Interviewer: The target is a DUF664 domain-containing protein from Bacillales: MDVFVNQYDWIRRTRELLFRYCETMSQADYVKELEAFGGDSIRNLHVHVADCYRVWLGSRALGRSLPKITADSVNTVEEMRDIFRKTDDLLHEFLEEFKGKWEHTMHISFGEDDSAEISALWLYTHTVTHEFHHKGQIVKIGRQLGYIPLIRILSSLNEESAS

The starting minibinder is: QGFSRFARRNLRLFRVLDRPRRRIRRRAGGGDEALDNALVTAIPLIMRLAASIEDDDDFDAFVERLR

Predicted complex (target, then binder):
Amino acid sequence: MDVFVNQYDWIRRTRELLFRYCETMSQADYVKELEAFGGDSIRNLHVHVADCYRVWLGSRALGRSLPKITADSVNTVEEMRDIFRKTDDLLHEFLEEFKGKWEHTMHISFGEDDSAEISALWLYTHTVTHEFHHKGQIVKIGRQLGYIPLIRILSSLNEESAS
Amino acid sequence: QGFSRFARRNLRLFRVLDRPRRRIRRRAGGGDEALDNALVTAIPLIMRLAASIEDDDDFDAFVERLR
């Protein structure tokens, strides 16, 4: 049994609840950039979450050459789901590559005099906590725009459990 | 992306949280997979809670209480 595969499956399920919350919003609100949040929109934060996985796990850990995601080319929740389906594949490749190697470190340079020895365990942990952090920001933006998230999310979760 | 404020805070916190796990593994000879899995799953939960701490002084205080 792979604890990380099970943990990531739960992360994907909660991400789906957040996608459903975002689908209650108008298209304009999904992409609306807010000065109170540094000019970010929910759409921009979703791309940022995907990029964290792509850069750290894909490029740094797996050595992949990944094309840049232009945030303004992703305008609907369904398009964002497509981005995350590809990100899920990348995450699963990472988990398979580093199975049994979680304590092994990689030297990662971030530019001039900024480098560290980074374990595969940290890479996984950082990327999933980064997603949870920005999930909070997305909900905060949604509340500021007038969307109430908890009742909607709980209803969707109960419906999936009945299946 | 580079070594952001979020990533630096996460690395510092991770090193504090992972130290007791690594110590337990060394003493047990690396043989208790169930305990190791439980500790590995707890680290992201604690780091997720710490991610809600916006003030750097409050974050530093939180990390120091875990030492």
């Amino acid at each position: 049994m792979d604890v990380f595969v099970n943990q990531y499956d739960w992360i994907r399920r909660t991400r789906e609840l957040l996608f459903r919350y975002c689908e209650t919003m108008s298209q304009a609100d999904y992409v609306k950039e807010l000065e109170a949040f540094g000019g970010d929109s929910i759409r921009n934060l979703h791309v940022h979450v995907a990029d964290c996985y792509r850069v750290w796990l894909g490029s740094r850990a797996l050595g992949r050459s990944l094309p840049k995601i232009t945030a303004d080319s992703v305008n609907t929740v369904e398009e964002m789901r497509d981005i995350f389906r590809k990100t899920d594949d990348l995450l699963h490749e990472f988990l398979e590559e580093f199975k049994g190697k979680w304590e092994h470190t990689m030297h990662i340079s971030f530019g001039e005099d900024d480098s560290a020895e980074i374990s595969a365990l940290w890479l996984y942990t950082h990327t999933v906590t980064h997603e949870f952090h920005h999930k909070g920001q997305i909900v905060k933006i949604g509340r500021q725009l007038g969307y109430i998230p908890l009742i909607r999310i709980l209803s969707s979760l109960n419906e999936e459990s009945a299946s | 992306q580079g070594f952001s404020r979020f990533a630096r805070r996460n690395l510092r916190l991770f090193r504090v949280l992972d130290r007791p796990r690594r110590r337990i593994r060394r003493r047990a000879g690396g043989g208790d997979e169930a305990l190791d899995n439980a500790l590995v799953t707890a680290i992201p939960l604690i780091m997720r809670l710490a991610a809600s701490i916006e003030d750097d002084d409050d974050f530093d205080a939180f990390v120091e209480r875990l030492r």

Designer: All structures here, and all gains or losses in binding, are computed rather than measured.

Interviewer: Binder A51 only grazes or lightly rests against target H133. Rate A51G as positive, negative, or null for affinity.

Designer: Null, most likely. Glycine keeps just a faint contact with H133, so the methyl group seems to contribute little in this design. The starting sequence remains the current lead.

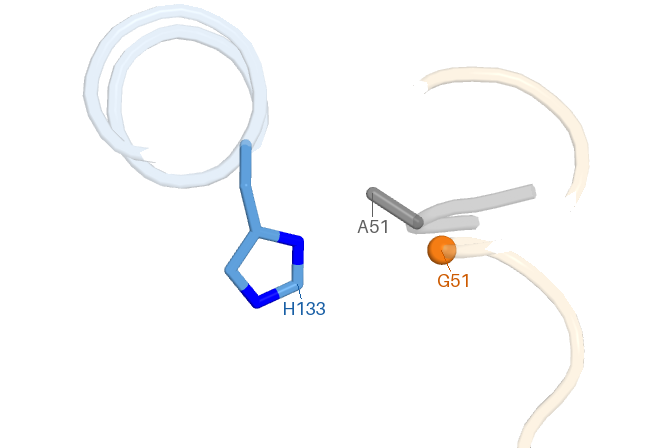
A51G beside target H133, with the old side chain gray, the new one orange and target residues blue. These views use one predicted model apiece and draw its polar contacts as dashes; a bond that most other predictions lack is treated as absent in the text.

Interviewer: Binder F14 lies against target L121, W122 and T125, and binder P44 against T125. Any binding penalty from F14Y+P44L?

Designer: None; it's a large predicted bonus, and this becomes the current lead. Y14 keeps L121 and W122 and hydrogen-bonds to target S119, while L44 reaches target Q7, Y124 and T125. Replacing proline may also steady the second helix, but this variant can't apportion the credit.

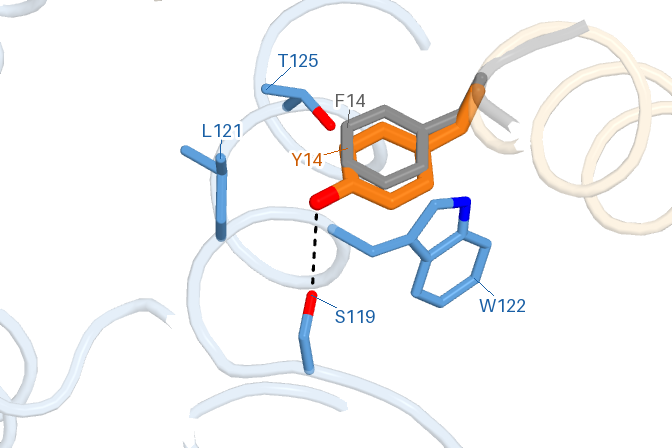
F14Y with target S119, L121, W122 and T125.

Interviewer: Binder R15 brushes target A116 and E117, while binder R21 salt-bridges to target E103 and touches L121. Would you expect R15S+R21L to destabilise the complex?

Designer: Yes, it's likely destabilised a great deal. Neither replacement holds a steady contact, the pose shifts, and binder N10 and Y14 lose hydrogen bonds to target T129 and S119. The arginines may help position the first helix.

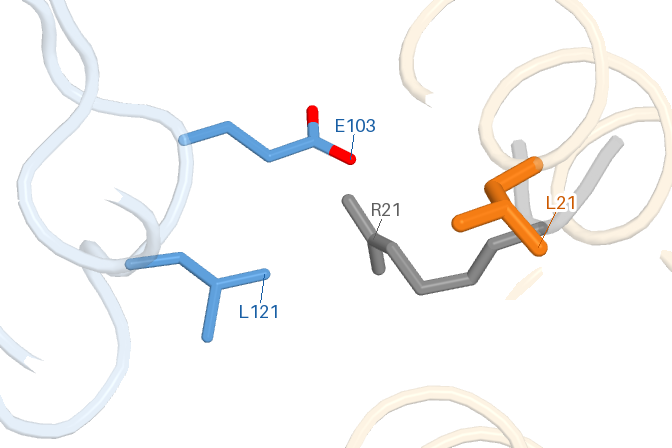
R21L with target E103 and L121.

Interviewer: Binder R48 leans on target F132. Any binding benefit from R48I?

Designer: Yes, a predicted benefit, so it joins the current lead. I48 touches both F132 and target W10, and binder T41 gains a hydrogen bond to target Q7. A compact hydrocarbon probably suits these aromatic rings better than a long, charged chain.

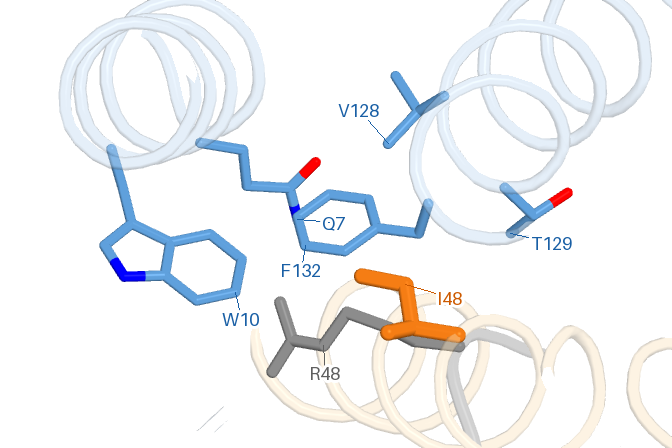
R48I with target Q7, W10, V128, T129 and F132.

Interviewer: Binder N37 touches target V3, and I48 now sits against W10 and F132. In which direction does N37D+I48L push binding?

Designer: Sharply downward, by prediction. D37 still touches V3, while L48 keeps F132 but trades W10 for target T129. A charge beside valine could be costly, or leucine's different branching could fit poorly; the two aren't separated here.

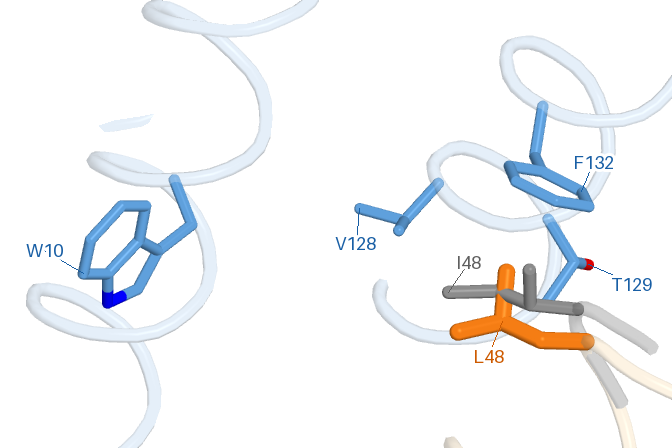
I48L with target W10, V128, T129 and F132.

Interviewer: Binder M47 rests on target T125, and binder S52 has no lasting contact. Judge the M47V+S52T variant: does binding drop?

Designer: Yes, it's predicted to drop steeply. V47 touches T125 and T129, and T52 stays unengaged, but binder L45 and I48 lose target W10. Both new residues branch close to the backbone, which helices tend to dislike, so the second helix may sit less well.

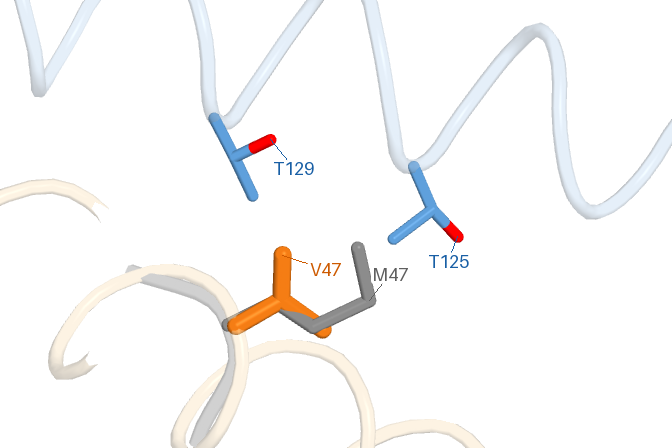
M47V with target T125 and T129.

Interviewer: In the current lead, binder A51 touches target T129 and H133, with a backbone hydrogen bond to H133. How does A51G rate here: positive, negative, or null?

Designer: Strongly negative, most likely. The backbone bond survives, but the side-chain contacts vanish, and binder F3 loses target F110 and D114. Alanine seems more engaged than it was at the start, which may explain why the same mutation now matters.

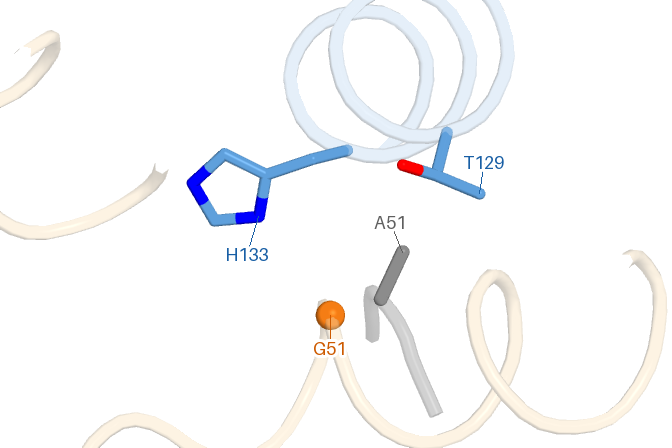
A51G with target T129 and H133.

Interviewer: Binder F6 covers target H126, T129, H130 and H133, and binder A7 touches target W122. Any binding penalty from F6M+A7L?

Designer: Yes, a heavy predicted penalty. M6 loses H126, though L7 reaches target W56, F110, W122 and H126. Extra contacts needn't mean a better fit: leucine may crowd this spot, or the histidines may favor a flat ring.

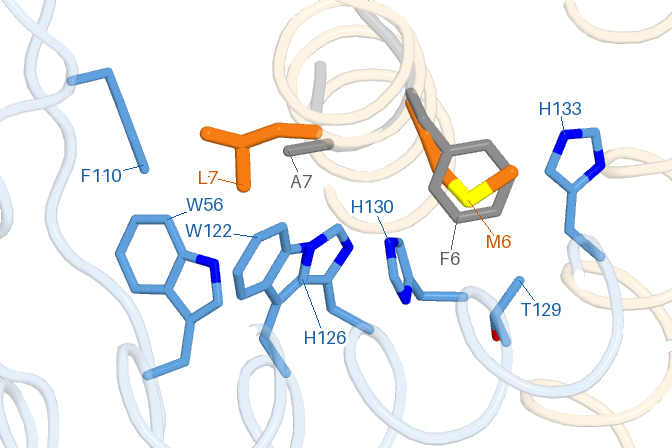
F6M+A7L with target W56, F110, W122, H126, T129, H130 and H133.

Interviewer: Binder F3 touches target W56, F110 and D114, with a backbone hydrogen bond to D114. Binder P20 makes no stable contact. Would you expect F3Q+P20L to destabilise the complex?

Designer: No, it's likely stabilised, and this becomes the current lead. Q3 merely skims target H48, and L20 stays clear of the target. However, binder A7 now meets W56 and F110, and binder R8 meets F110. Removing the ring may let the first helix settle closer, or removing proline may steady it.

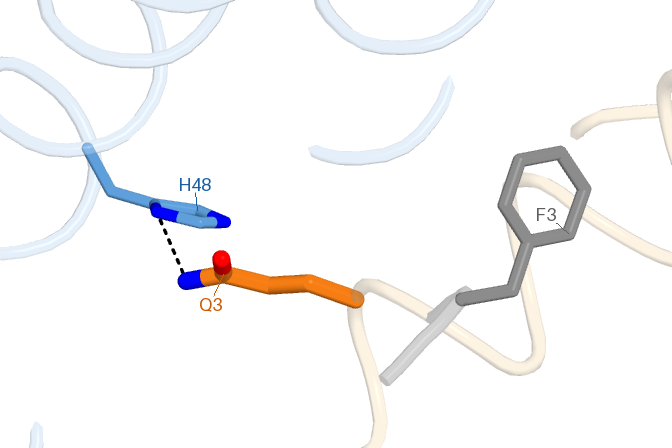
F3Q near target H48, with the old binder laid onto the new pose.

Interviewer: Binder L11 nestles against target I118 and W122. Any binding benefit from L11V?

Designer: None. It's a predicted liability. V11 keeps W122 and picks up target F110 but loses I118. Binder R8 and R15 also lose hydrogen bonds to the backbone of target S115 and E117. Leucine's longer reach probably helps seat the helix against that strand.

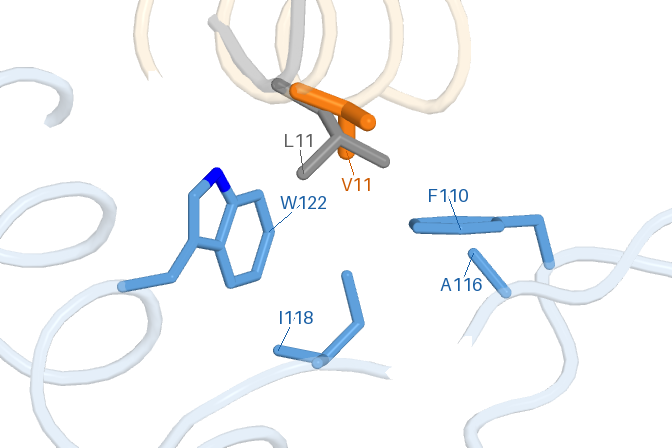
L11V with target F110, A116, I118 and W122.

Interviewer: Binder N10 hydrogen-bonds to target H126 and T129. Binder Y14 bonds to target S119 and lies against L121 and W122. Which way does N10F+Y14W push binding?

Designer: Downward, in the prediction. F10 touches T129 but can't make asparagine's hydrogen bonds. W14 keeps L121 and W122 and adds T125, while losing S119. The lost polar pairing at position 10 is a plausible cause, as is the added bulk.

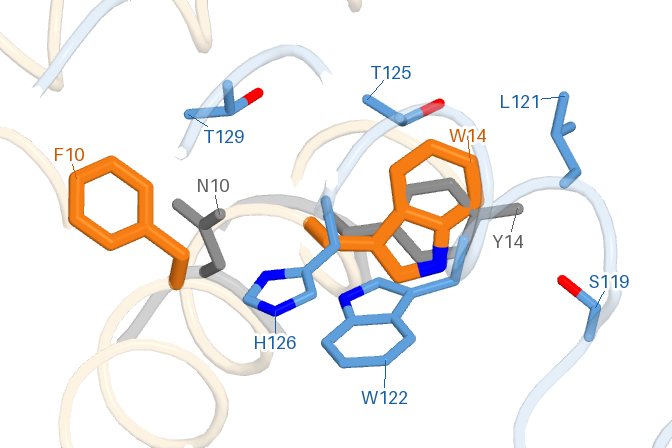
N10F+Y14W with target S119, L121, W122, T125, H126 and T129.

Interviewer: The current lead still has Y14 at S119, L121 and W122, while binder V40 touches target F4 and L121. Judge Y14L+V40F: does binding drop?

Designer: Yes, the expected drop is large. Both positions keep their hydrophobic partners, but the S119 bond goes, as does binder R22's salt bridge to target E103. Leucine may cover the patch less well than a ring, or F40 may be too big.

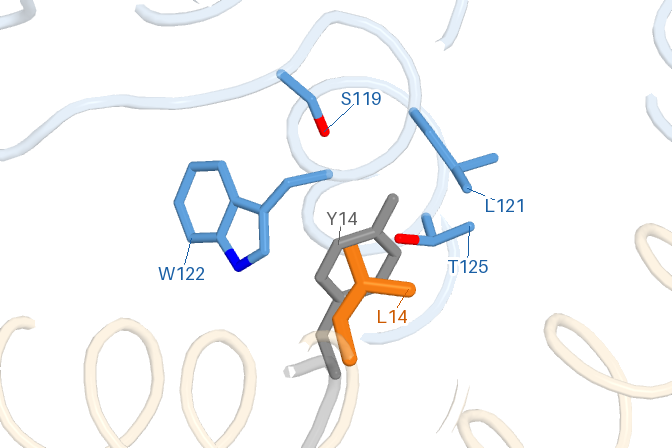
Y14L with target S119, L121, W122 and T125.

Interviewer: Binder E54, in a loop, forms a salt bridge with target K140. Is E54D positive, negative, or null for affinity?

Designer: Null, most likely, so E54 stays. Aspartate keeps the bridge, presumably because the loop and the flexible lysine accommodate a shorter acid.

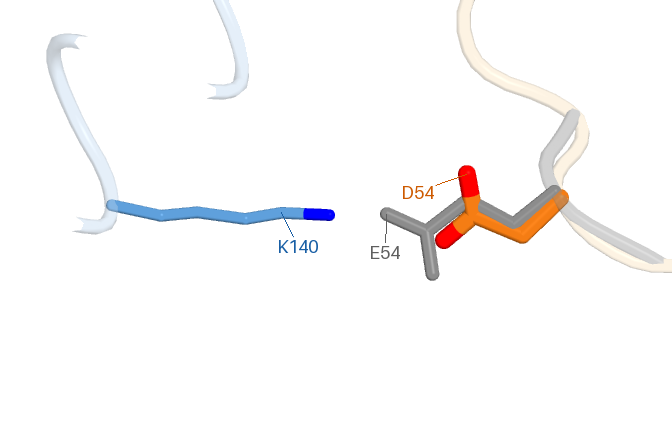
E54D with target K140.

Interviewer: Binder A51 rests against target H133 and bonds to it through the backbone. Any binding penalty from A51S?

Designer: None predicted, and no bonus either, so alanine stays. Serine preserves both interactions. Unlike glycine, it still offers a small side chain, which may be all this position needs.

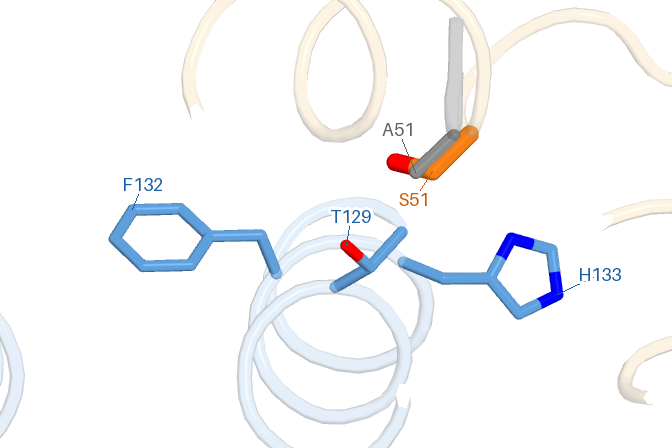
A51S with target T129, F132 and H133.

Interviewer: Take binder Y14 again, at target S119, L121 and W122, along with binder M47, on target T125. Would Y14L+M47Q destabilise the complex?

Designer: Yes, likely by a wide margin. L14 loses S119, and although Q47 still touches T125, binder V40 loses L121 and A51 no longer rests against H133. Both variants carrying Y14L fare badly, which casts suspicion on it, but glutamine's polarity could also hurt.

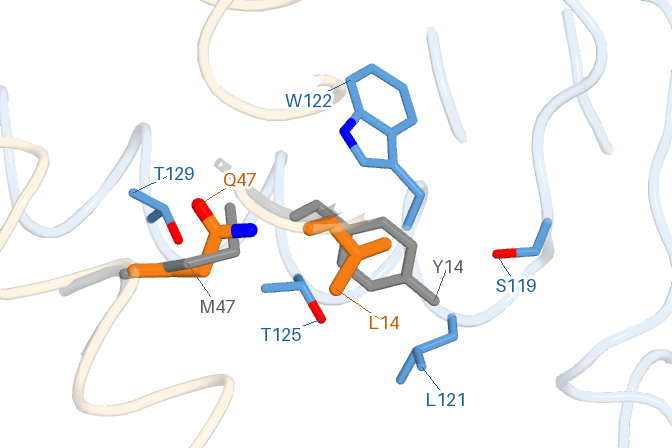
Y14L+M47Q with target S119, L121, W122, T125 and T129.

Interviewer: Binder Y14 meets target L121 and W122 with its ring and S119 with its hydroxyl. Any binding benefit from Y14F alone?

Designer: No predicted benefit, and no harm, so tyrosine stays. F14 keeps L121 and W122 without the S119 bond, suggesting that the ring matters and the hydroxyl is dispensable. That points to P44L as the likelier source of the earlier gain, though it never appears alone.

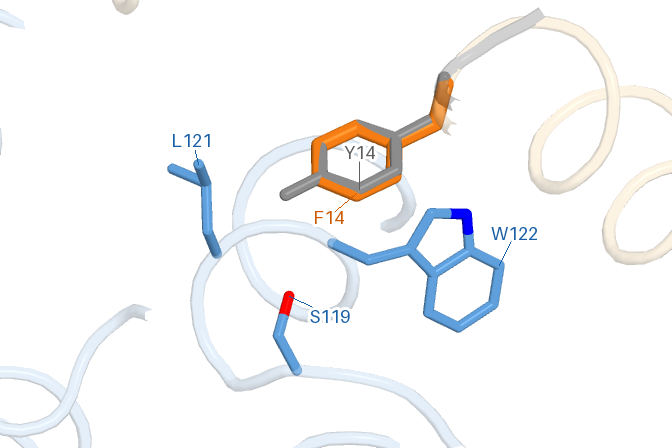
Y14F with target S119, L121 and W122.

Interviewer: Which design is best overall?

Designer: The one carrying F3Q+F14Y+P20L+P44L+R48I. It has a confidently modelled interface and is predicted to bind far better than the start: QGQSRFARRNLRLYRVLDRLRRRIRRRAGGGDEALDNALVTAILLIMILAASIEDDDDFDAFVERLR

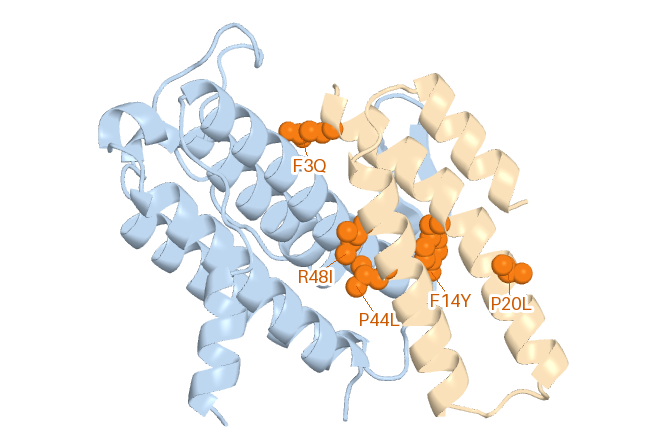
The whole final complex, with the target pale blue, the binder pale orange and side chains that differ from the start as orange spheres.

Interviewer: What does this target want from a binder?

Designer: The predictions favor a close hydrophobic fit with polar anchors. On the binder's first helix, that means F6 against the target's histidines, a small A7 by target W56, F110 and W122, N10 bonding to target H126 and T129, and L11 reaching target I118. Position 14 takes phenylalanine or tyrosine against target L121 and W122. Binder R8 pairs with target D114, R15 with the backbone of target E117, and R21, R22 and R25 with target E103.

On the second helix, they favor V40 by target F4 and L121, L44 and M47 on target T125, and I48 on target F132. Position 51 takes alanine or serine by target H133, and loop position 54 takes either acid opposite target K140.

They disfavor valine at 11 and, in the improved interface, glycine at 51. With less certainty, since these come from paired mutations, they argue against removing R15 and R21, replacing F6, N10 or M47, enlarging 7 or 40, an acid at 37, threonine at 52, leucine or tryptophan at 14, and leucine at 48.